# Mutating an antibody Fv against an XVIPCD domain-containing protein

The starting design was an antibody Fv that lay across the strands and neighbouring loops of its target, an XVIPCD domain-containing protein from Xanthomonadaceae. All structures and changes in binding described here came from computation, not experiment.

Target sequence: MPGREHPLFEQAMRGLDKLGPEAGGYRNDDEKERIAGALALSAQESTPPLKEIHDVVASKVNGNLFAVWTNPGNNMDMMHTNVDKAQAVNQPLPDSLARLDVAAQNNAQQQDQDQQQAQNRNASAARMA

Starting design: VH: EVQLVESGGGLVQPGGSLRLSCAASGFYLEIFDTHWVRQAPGKGLEWVSAIENLDDTTYYADSVKGRFTISRDNSKNTLYLQMNSLRAEDTAVYYCARSTFRSSGSSNLILVWGQGTLVTVSS VL: DIQMTQSPSSLSASVGDRVTITCQASQDISNYLNWYQQKPGKAPKLLIYDADNLQTGVPSRFSGSGSGTDFTFTISSLQPEDIATYYCQQGLEYPVTFGQGTKVEIK

The two are predicted to dock like this:
């Protein structure tokens, strides 16, 4: 199935494996993959998108799962997103994976545009100095 | 940008009450241990209270147990300290603080500090 | 509870001097020892975490060492902007505890 090799999906799967079935909210591999798909998609669609998923943690007092990225060079620089376990386990995996592919394409186009805009701003700033 | 902003300090009589607020921005309070740390004028840092990440478990310094209550409202991304039965020795600047993210095995490292709010307990 | 004893309580040194501050824990805290700088009227700022790790953006003249119960904080060449009070803090367990502080001044 396309999208299974997406880095965010694999990282979400590893985070859910480490977290375990009770805290992760899954009873079998199918449910785990659905939750991983939902979590990966939430990470990709965040503003800004998470670069990687380093950790998956679960609330002990509500249904939230969190994906967390921490900048290895600056522990003040973190990104995170969340899903509700009950909603995530009912989100069909094919839908998540299809949207994950689209989001990856859109992010690549946006990074190219952001890089061009940053280069244009730097050139303008240099002329004004 | 990661920021903590305290409010609610002021002058209060002994035996009175105050509630301090700490508004967080740039991160979810829920995923970090969060703390109140105080500093009496001219004195050192004294840890007051904490609430655990992802959990409602709370901890208190012996000097405030039974009088102070820490809480977190995740929907407002705000930490609170309810202070009752205030005494002159509670006079201090109160800092809101956040730990680093802990996934396992890390020290309880207080990383992000607010600028503090002054509480004066005087008759 | 883990008590943190910090020495000295204050010191004066000249610009360029090597400054050493020690911190002793009442029990083994492994490497869970952090160092903070606090300038007058400001919130504390983390300098060193887990005994010997330099926090991002902190000048390399600051360093830490030790494990177990005995820890050392060093400023290799004191600068005028280093006038502050320095605190150690154990991060092993609740309640969190700080040393009483060391005030550093320039002669």
């Amino acid at each position: 199935m396309p999208g299974r090799e997406h880095p965010l999906f694999e990282q979400a799967m590893r985070g859910l494996d480490k977290l375990g079935p009770e805290a992760g909210g899954y009873r079998n591999d199918d449910e785990k993959e659905r939750i991983a798909g939902a979590l990966a998609l939430s990470a990709q669609e965040s503003t800004p998108p998470l670069k990687e998923i380093h950790d998956v943690v679960a609330s002990k007092v509500n249904g939230n799962l969190f994906a967390v990225w921490t900048n290895p060079g600056n522990n003040m620089d973190m990104m995170h997103t969340n899903v509700d376990k009950a909603q995530a386990v009912n989100q069909p995996l094919p839908d998540s994976l299809a949207r994950l592919d689209v989001a990856a394409q859109n992010n690549a186009q946006q990074q190219d545009q952001d890089q061009q805009q940053a280069q244009n701003r730097n050139a303008s700033a240099a002329r004004m100095a | 940008e990661v920021q903590l902003v305290e409010s609610g300090g002021g002058l209060v009589q002994p035996g009175g009450s105050l509630r301090l607020s700490c508004a967080a921005s740039g991160f979810y309070l829920e995923i970090f241990d969060t703390h109140w740390v105080r500093q009496a004028p001219g004195k050192g840092l004294e840890w007051v209270s904490a609430i655990e990440n992802l959990d409602d478990t709370t901890y208190y310094a012996d000097s405030v147990k039974g009088r102070f209550t820490i809480s977190r409202d995740n929907s407002k991304n705000t930490l609170y300290l309810q202070m009752n039965s205030l005494r002159a020795e509670d006079t201090a600047v109160y800092y809101c603080a956040r730990s680093t993210f802990r996934s396992s095995g890390s020290s309880n490292l207080i990383l992000v500090w607010g600028q503090g709010t002054l509480v004066t307990v005087s008759s | 509870d883990i008590q943190m004893t910090q020495s000295p309580s204050s010191l004066s040194a000249s610009v360029g001097d090597r400054v050493t501050i020690t911190c002793q824990a009442s029990q083994d805290i492994s490497n869970y020892l952090n160092w903070y700088q606090q300038k007058p009227g400001k919130a504390p700022k983390l300098l060193i975490y887990d005994a010997d790790n330099l926090q991002t953006g902190v000048p390399s003249r600051f360093s830490g060492s030790g494990s177990g119960t005995d820890f050392t904080f060093t400023i290799s060449s004191l600068q005028p902007e280093d006038i502050a009070t320095y605190y150690c803090q154990q991060g092993l367990e609740y309640p969190v505890t700080f040393g009483q502080g060391t005030k550093v001044e320039i002669k």

Numbering is sequential along each chain. Binder residues are labelled VH or VL, and unlabelled residues belong to the target.

In CDR-H1, VH Y28 and VH I31 rested on the target's F66 and H80, VH E30 hydrogen-bonded to N62, and VH F32 met M78. In CDR-H2, VH L54 lay against the strand leading into the K60 loop. CDR-H3 placed VH F101 over D55, V57, V68 and M78, and VH L111 and VH V112 against M76. VL CDR-L2 reached the loop from G73 to N75.

## Trial 1

VH received F to M at position 27, F to D at 32 and L to N at 111, and VL received Y to G at 49. The original residues respectively grazed H80, packed against M78, packed against M76 and brushed N75.

The set was predicted to destabilize the complex severely and was discarded. No reliable pose emerged. Placing polar groups against the methionines may have been costly.

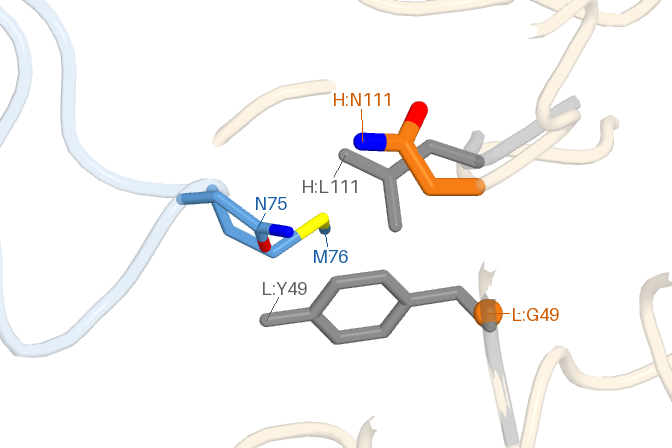
VH L to N at 111 and VL Y to G at 49, overlaid on the earlier pose near N75 and M76, with old side chains gray, new ones orange and target residues blue. Dashes in these pictures mark polar contacts in a single prediction; the description keeps to bonds found in a majority of the models.

## Trial 2

The mutations were D to H at VH position 56, which touched V61, and Q to T at VL position 55, which hydrogen-bonded to N75.

The pair was predicted to be harmless but no better, and was not kept. VH H56 still met V61, while VL T55 lost its partner. Rearranged packing around M76 may have compensated.

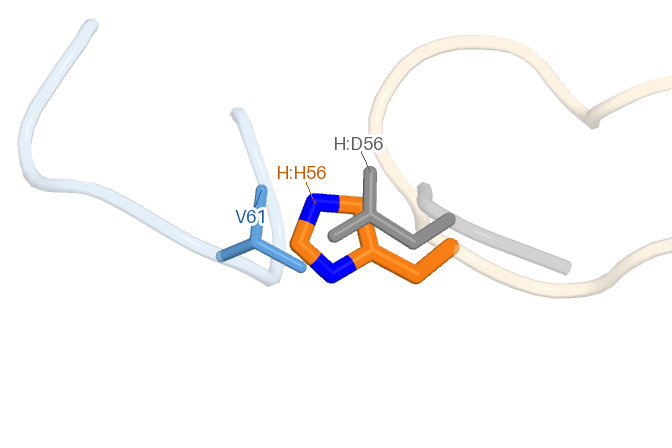
VH D to H at 56, beside V61.

## Trial 3

CDR-H3 of VH received T to E at position 100 and L to I at 109. The threonine had only skimmed N75, and the leucine had no stable contact.

This variant outperformed in silico and became the best design so far. VH E100 packed against N75 and hydrogen-bonded to it, while VH I109 made no lasting contact. The glutamate's longer reach is a plausible explanation, although it was not tested alone.

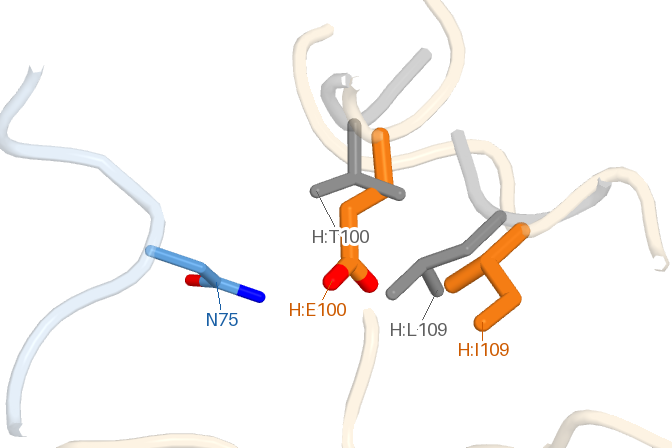
VH T to E at 100 and L to I at 109, with N75.

## Trial 4

The mutation was Y to H at VH position 28. The tyrosine lay on F66 and H80 and hydrogen-bonded to N82, with a backbone hydrogen bond to H80.

The result was a predicted gain, and it was carried forward. Histidine kept the packing and backbone bond at H80 but gave up F66 and N82. Those losses do not explain a gain; perhaps a smaller side chain settled more easily here.

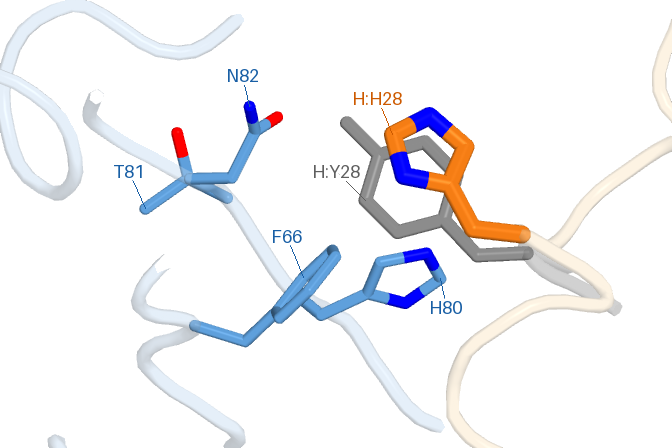
VH Y to H at 28, among F66, H80 and N82.

## Trial 5

VH was mutated from D to G at position 55, where the aspartate formed a salt bridge with K60.

The mutation was predicted to be helpful and was retained. Glycine only grazed K60 and V61, and the pose shifted. VH H28 hydrogen-bonded to N82 and VH F32 reached H80, while VH E100 left N75 and VH F101 left the target's D55. Glycine's backbone freedom may have been worth more than the salt bridge.

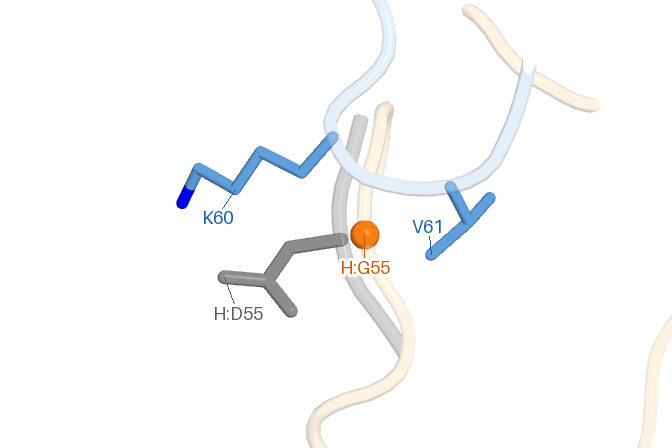
VH D to G at 55, next to K60 and V61.

## Trial 6

This trial introduced L to Y at VH position 54. The leucine nestled against V57, A58, S59 and F66, and its backbone hydrogen-bonded to that of K60.

The variant was a far poorer predicted binder and was rejected. It could not be placed with confidence, suggesting that tyrosine was too bulky for the site.

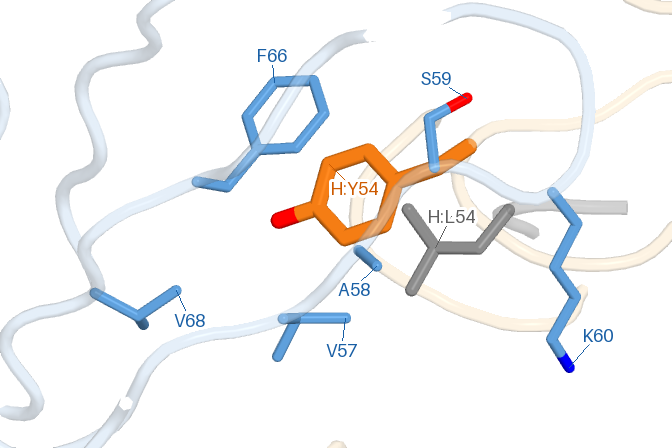
VH L to Y at 54, with V57, A58, S59, K60 and F66.

## Trial 7

L to Y at VH position 54 was paired with R to Q at VH position 102, whose arginine brushed N75 and M76.

The pair brought a large predicted loss and was dropped. In a shifted pose, VH Y54 kept the K60 backbone bond and hydrogen-bonded to H80, but left A58 and S59. VH Q102 had no stable contact, and VH E30 lost its bonds to S59 and N62. The ring apparently fitted only by displacing other interactions.

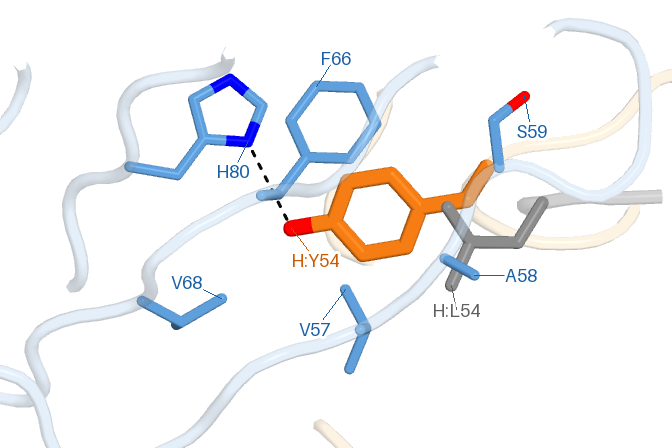
VH L to Y at 54, with V57, A58, S59, F66 and H80.

## Trial 8

VH received S to D at position 106 and I to F at 110. Neither original residue consistently touched the target.

Together they were predicted to be very harmful, gave no dependable pose and were abandoned. Direct contacts offer no explanation, though CDR-H3 may have changed shape.

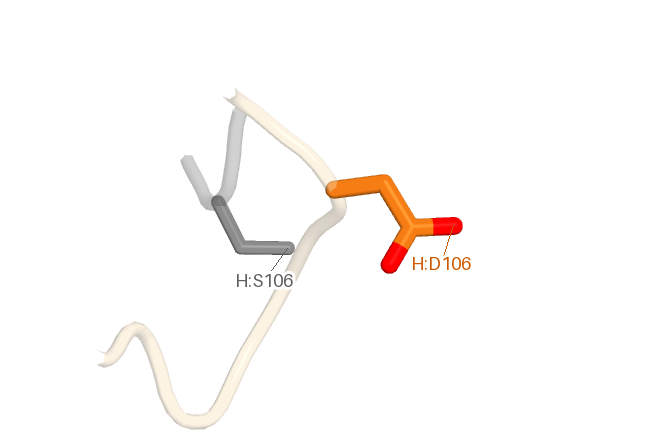
VH S to D at 106, overlaid on the earlier pose, with no target residue close enough to draw.

## Trial 9

The mutation was H to S at VH position 28. Histidine now packed against F66, H80 and N82, hydrogen-bonding to N82 and keeping the backbone bond to H80.

Predicted binding was essentially unchanged, so histidine stayed. Serine retained only the backbone bond, implying that this bond mattered more than a ring.

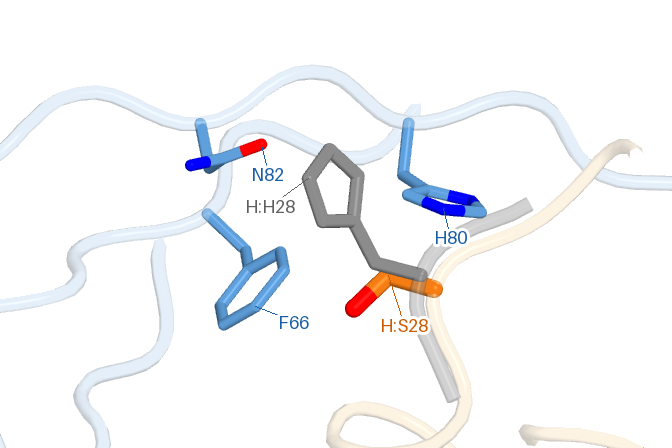
VH H to S at 28, near F66, H80 and N82.

## Trial 10

VH received N to K at position 53, F to Y at 101 and S to D at 106, and VL received Y to R at 49. VH F101 packed against V68 and M78, and VL Y49 against M76; the others had no persistent contact.

The combination was predicted to stabilize the complex and became the best design so far. VH Y101 kept its packing, added T70 and hydrogen-bonded to the target's D55, while VH E100 regained N75. VL R49 only grazed N75, and VH K53 and VH D106 made no stable contact.

Tyrosine plausibly suits a hydrophobic patch bordered by an acid, but its contribution was not isolated. Tolerance of VH D106 here cast suspicion on VH F110 in trial 8.

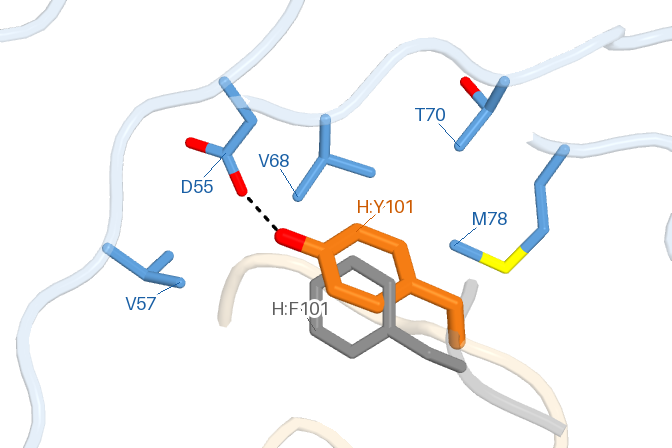
VH F to Y at 101, with D55, V57, V68, T70 and M78.

## Trial 11

The VH mutations were F to I at position 27, L to I at 54, Y to I at 101 and S to V at 103. They replaced, respectively, a light touch on H80, packing from V57 to S59 and on F66, the tyrosine's contacts just described, and packing on the target's D55.

The variant underperformed badly in silico and was set aside without a credible pose. Side chains branched near the backbone may have fitted poorly despite being hydrophobic.

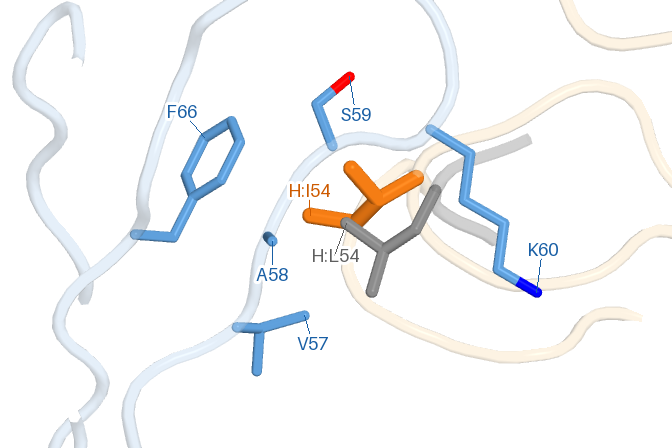
VH L to I at 54, with V57, A58, S59, K60 and F66.

## Trial 12

VH received I to F at position 31, which lay on F66 and H80, and Y to A at 101, which covered V68, T70 and M78.

A steep predicted loss ruled the pair out, and the pose was uncertain. Alanine probably left the hydrophobic patch uncovered, while phenylalanine may have crowded F66.

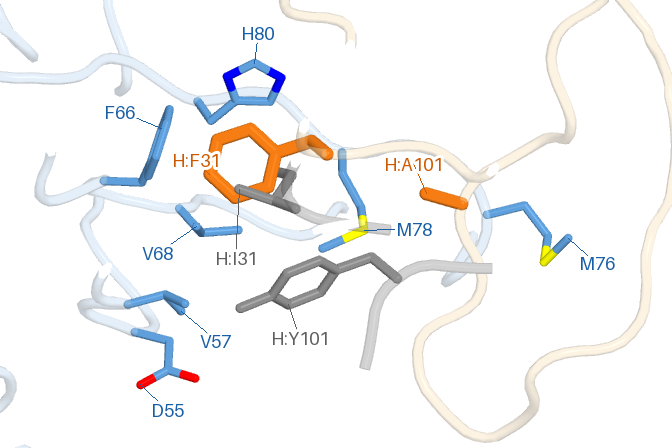
VH I to F at 31 and Y to A at 101, with F66, V68, M78 and H80.

## Trial 13

The mutations were L to I at position 54, D to N at 56 and Y to E at 101 in VH, with Q to R at 55 in VL. The original partners included F66, V61, the target's D55 and N75, respectively.

This much poorer predicted binder had no trustworthy pose and was discarded. One possible cause was repulsion between VH E101 and the target's D55.

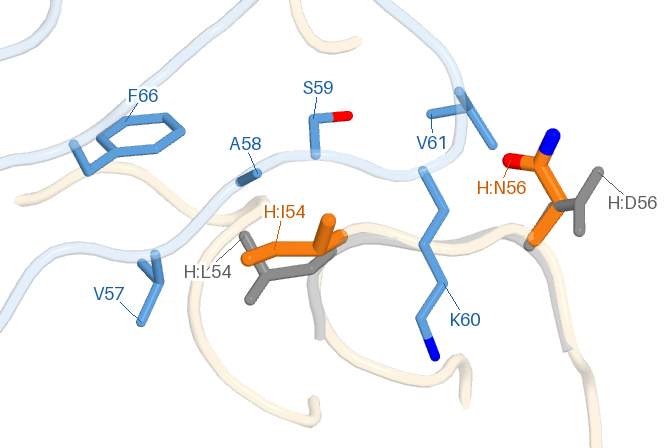
VH L to I at 54 and D to N at 56, overlaid on the earlier pose near V57, K60, V61 and F66.

## Trial 14

VH received F to G at position 27, E to D at 30 and L to V at 111, and VL received Q to M at 55. VH F27 skimmed H80, and VH E30 hydrogen-bonded to S59, N62 and N64. VH L111 packed against N75 and M76, and VL Q55 bonded to N75.

The set was predicted to destabilize the complex greatly and was not adopted. VH G27 still grazed H80, but VH D30 kept only packing on F66, probably being too short for the hydrogen bonds. VH V111 and VL M55 touched M76 but lost N75, which may have added to the cost.

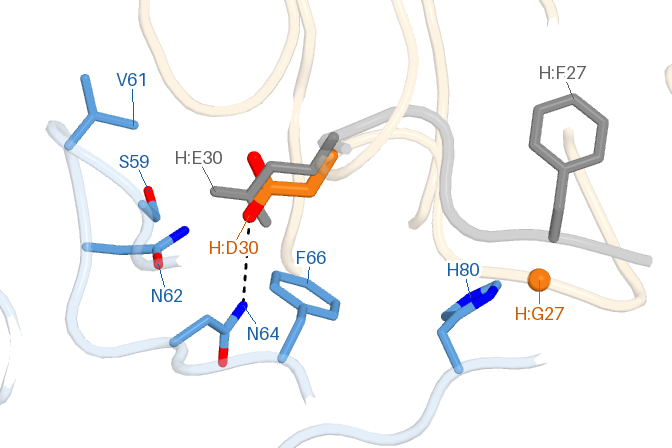
VH E to D at 30 and F to G at 27, with S59, N62, N64, F66 and H80.

## Trial 15

VH received L to G at position 54, D to L at 56, Y to F at 101 and S to A at 103. The leucine lay along V57 to S59 and F66, the aspartate met V61, and the others contacted the target's D55.

In silico the variant underperformed by a wide margin, and it was rejected. VH G54 kept only its backbone bond, and VH F101 stayed on the patch without a hydrogen bond. VH L56 and VH A103 kept their predecessors' partners. Since earlier designs had accommodated VH F101, the missing leucine side chain was the likeliest cause.

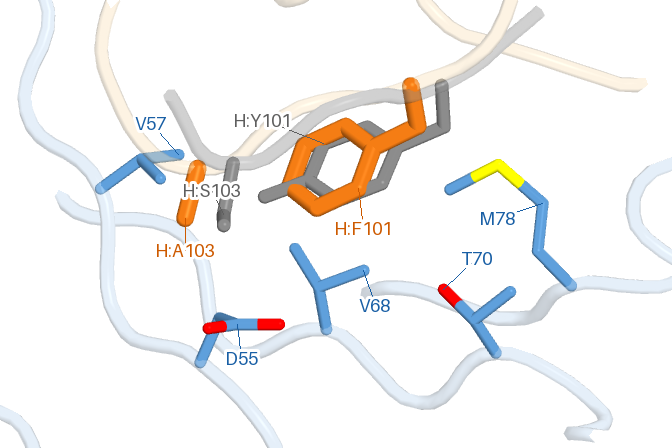
VH Y to F at 101 and S to A at 103, with D55, V57, V68, T70 and M78.

## Trial 16

The mutation was F to Y at VH position 32, which rested on M78.

It was predicted to be harmful and was not kept. Tyrosine still met M78, and VH H28 gained a hydrogen bond to H80, but VH S103 left the target's D55. The added hydroxyl found no target partner and may have suited this nonpolar contact poorly.

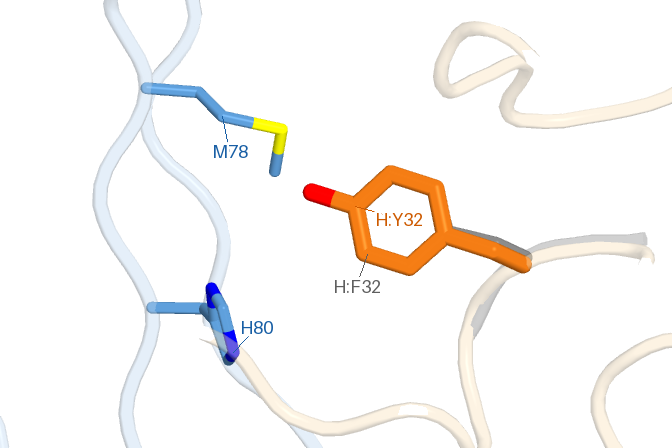
VH F to Y at 32, beside M78 and H80.

## Trial 17

VH received D to R at position 56, which touched V61, and Y to V at 101, which spanned the target's D55, V68, T70 and M78.

The predicted loss was large, so neither was retained, and the pose was unresolved. Valine was probably too small for the patch, and arginine may have been unwelcome near K60.

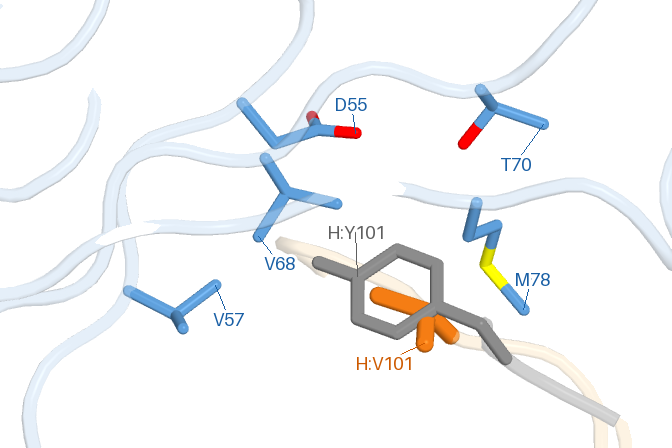
VH Y to V at 101, with D55, V57, V68, T70 and M78.

## The final design and the target's preferences

The best design overall came from trial 10. It was a far better predicted binder than the start, with a confidently modelled interface. It carried VH H28, VH K53, VH G55, VH E100, VH Y101, VH D106, VH I109 and VL R49.

Final design: VH: EVQLVESGGGLVQPGGSLRLSCAASGFHLEIFDTHWVRQAPGKGLEWVSAIEKLGDTTYYADSVKGRFTISRDNSKNTLYLQMNSLRAEDTAVYYCARSEYRSSGDSNIILVWGQGTLVTVSS VL: DIQMTQSPSSLSASVGDRVTITCQASQDISNYLNWYQQKPGKAPKLLIRDADNLQTGVPSRFSGSGSGTDFTFTISSLQPEDIATYYCQQGLEYPVTFGQGTKVEIK

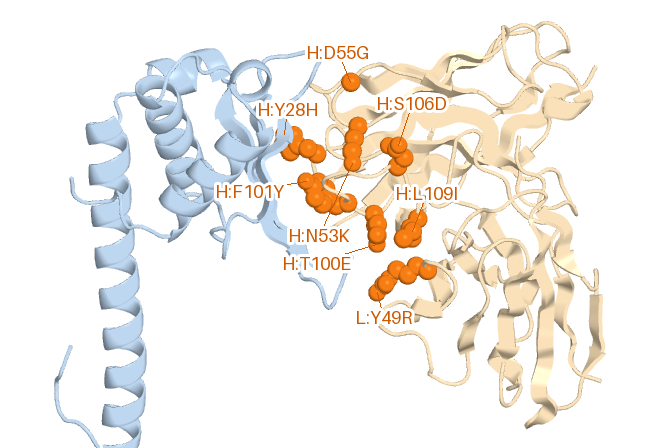
The whole final complex, with the target pale blue, the binder pale orange and side chains differing from the start as orange spheres.

The predictions favored hydrophobic cover for the target's exposed strands: leucine at VH 54 against V57 and F66, phenylalanine at VH 32 against M78, and an aromatic ring at VH 101, probably best as tyrosine reaching the target's D55. VH I31 on F66 and VH L111 on M76 completed this surface, although neither was tested alone.

Around it, they favored polar side chains with enough reach, namely glutamate at VH 30 for S59, N62 and N64, and glutamate at VH 100 for N75. VH 28 needed little beyond its backbone bond to H80, and glycine at VH 55 was preferred to the salt-bridging aspartate.

The predictions argued most directly against tyrosine at VH 54 or VH 32. On the weaker evidence of combined mutations, they also disfavored isoleucine or glycine at VH 54, a shortened acid at VH 30 and non-aromatic residues at VH 101.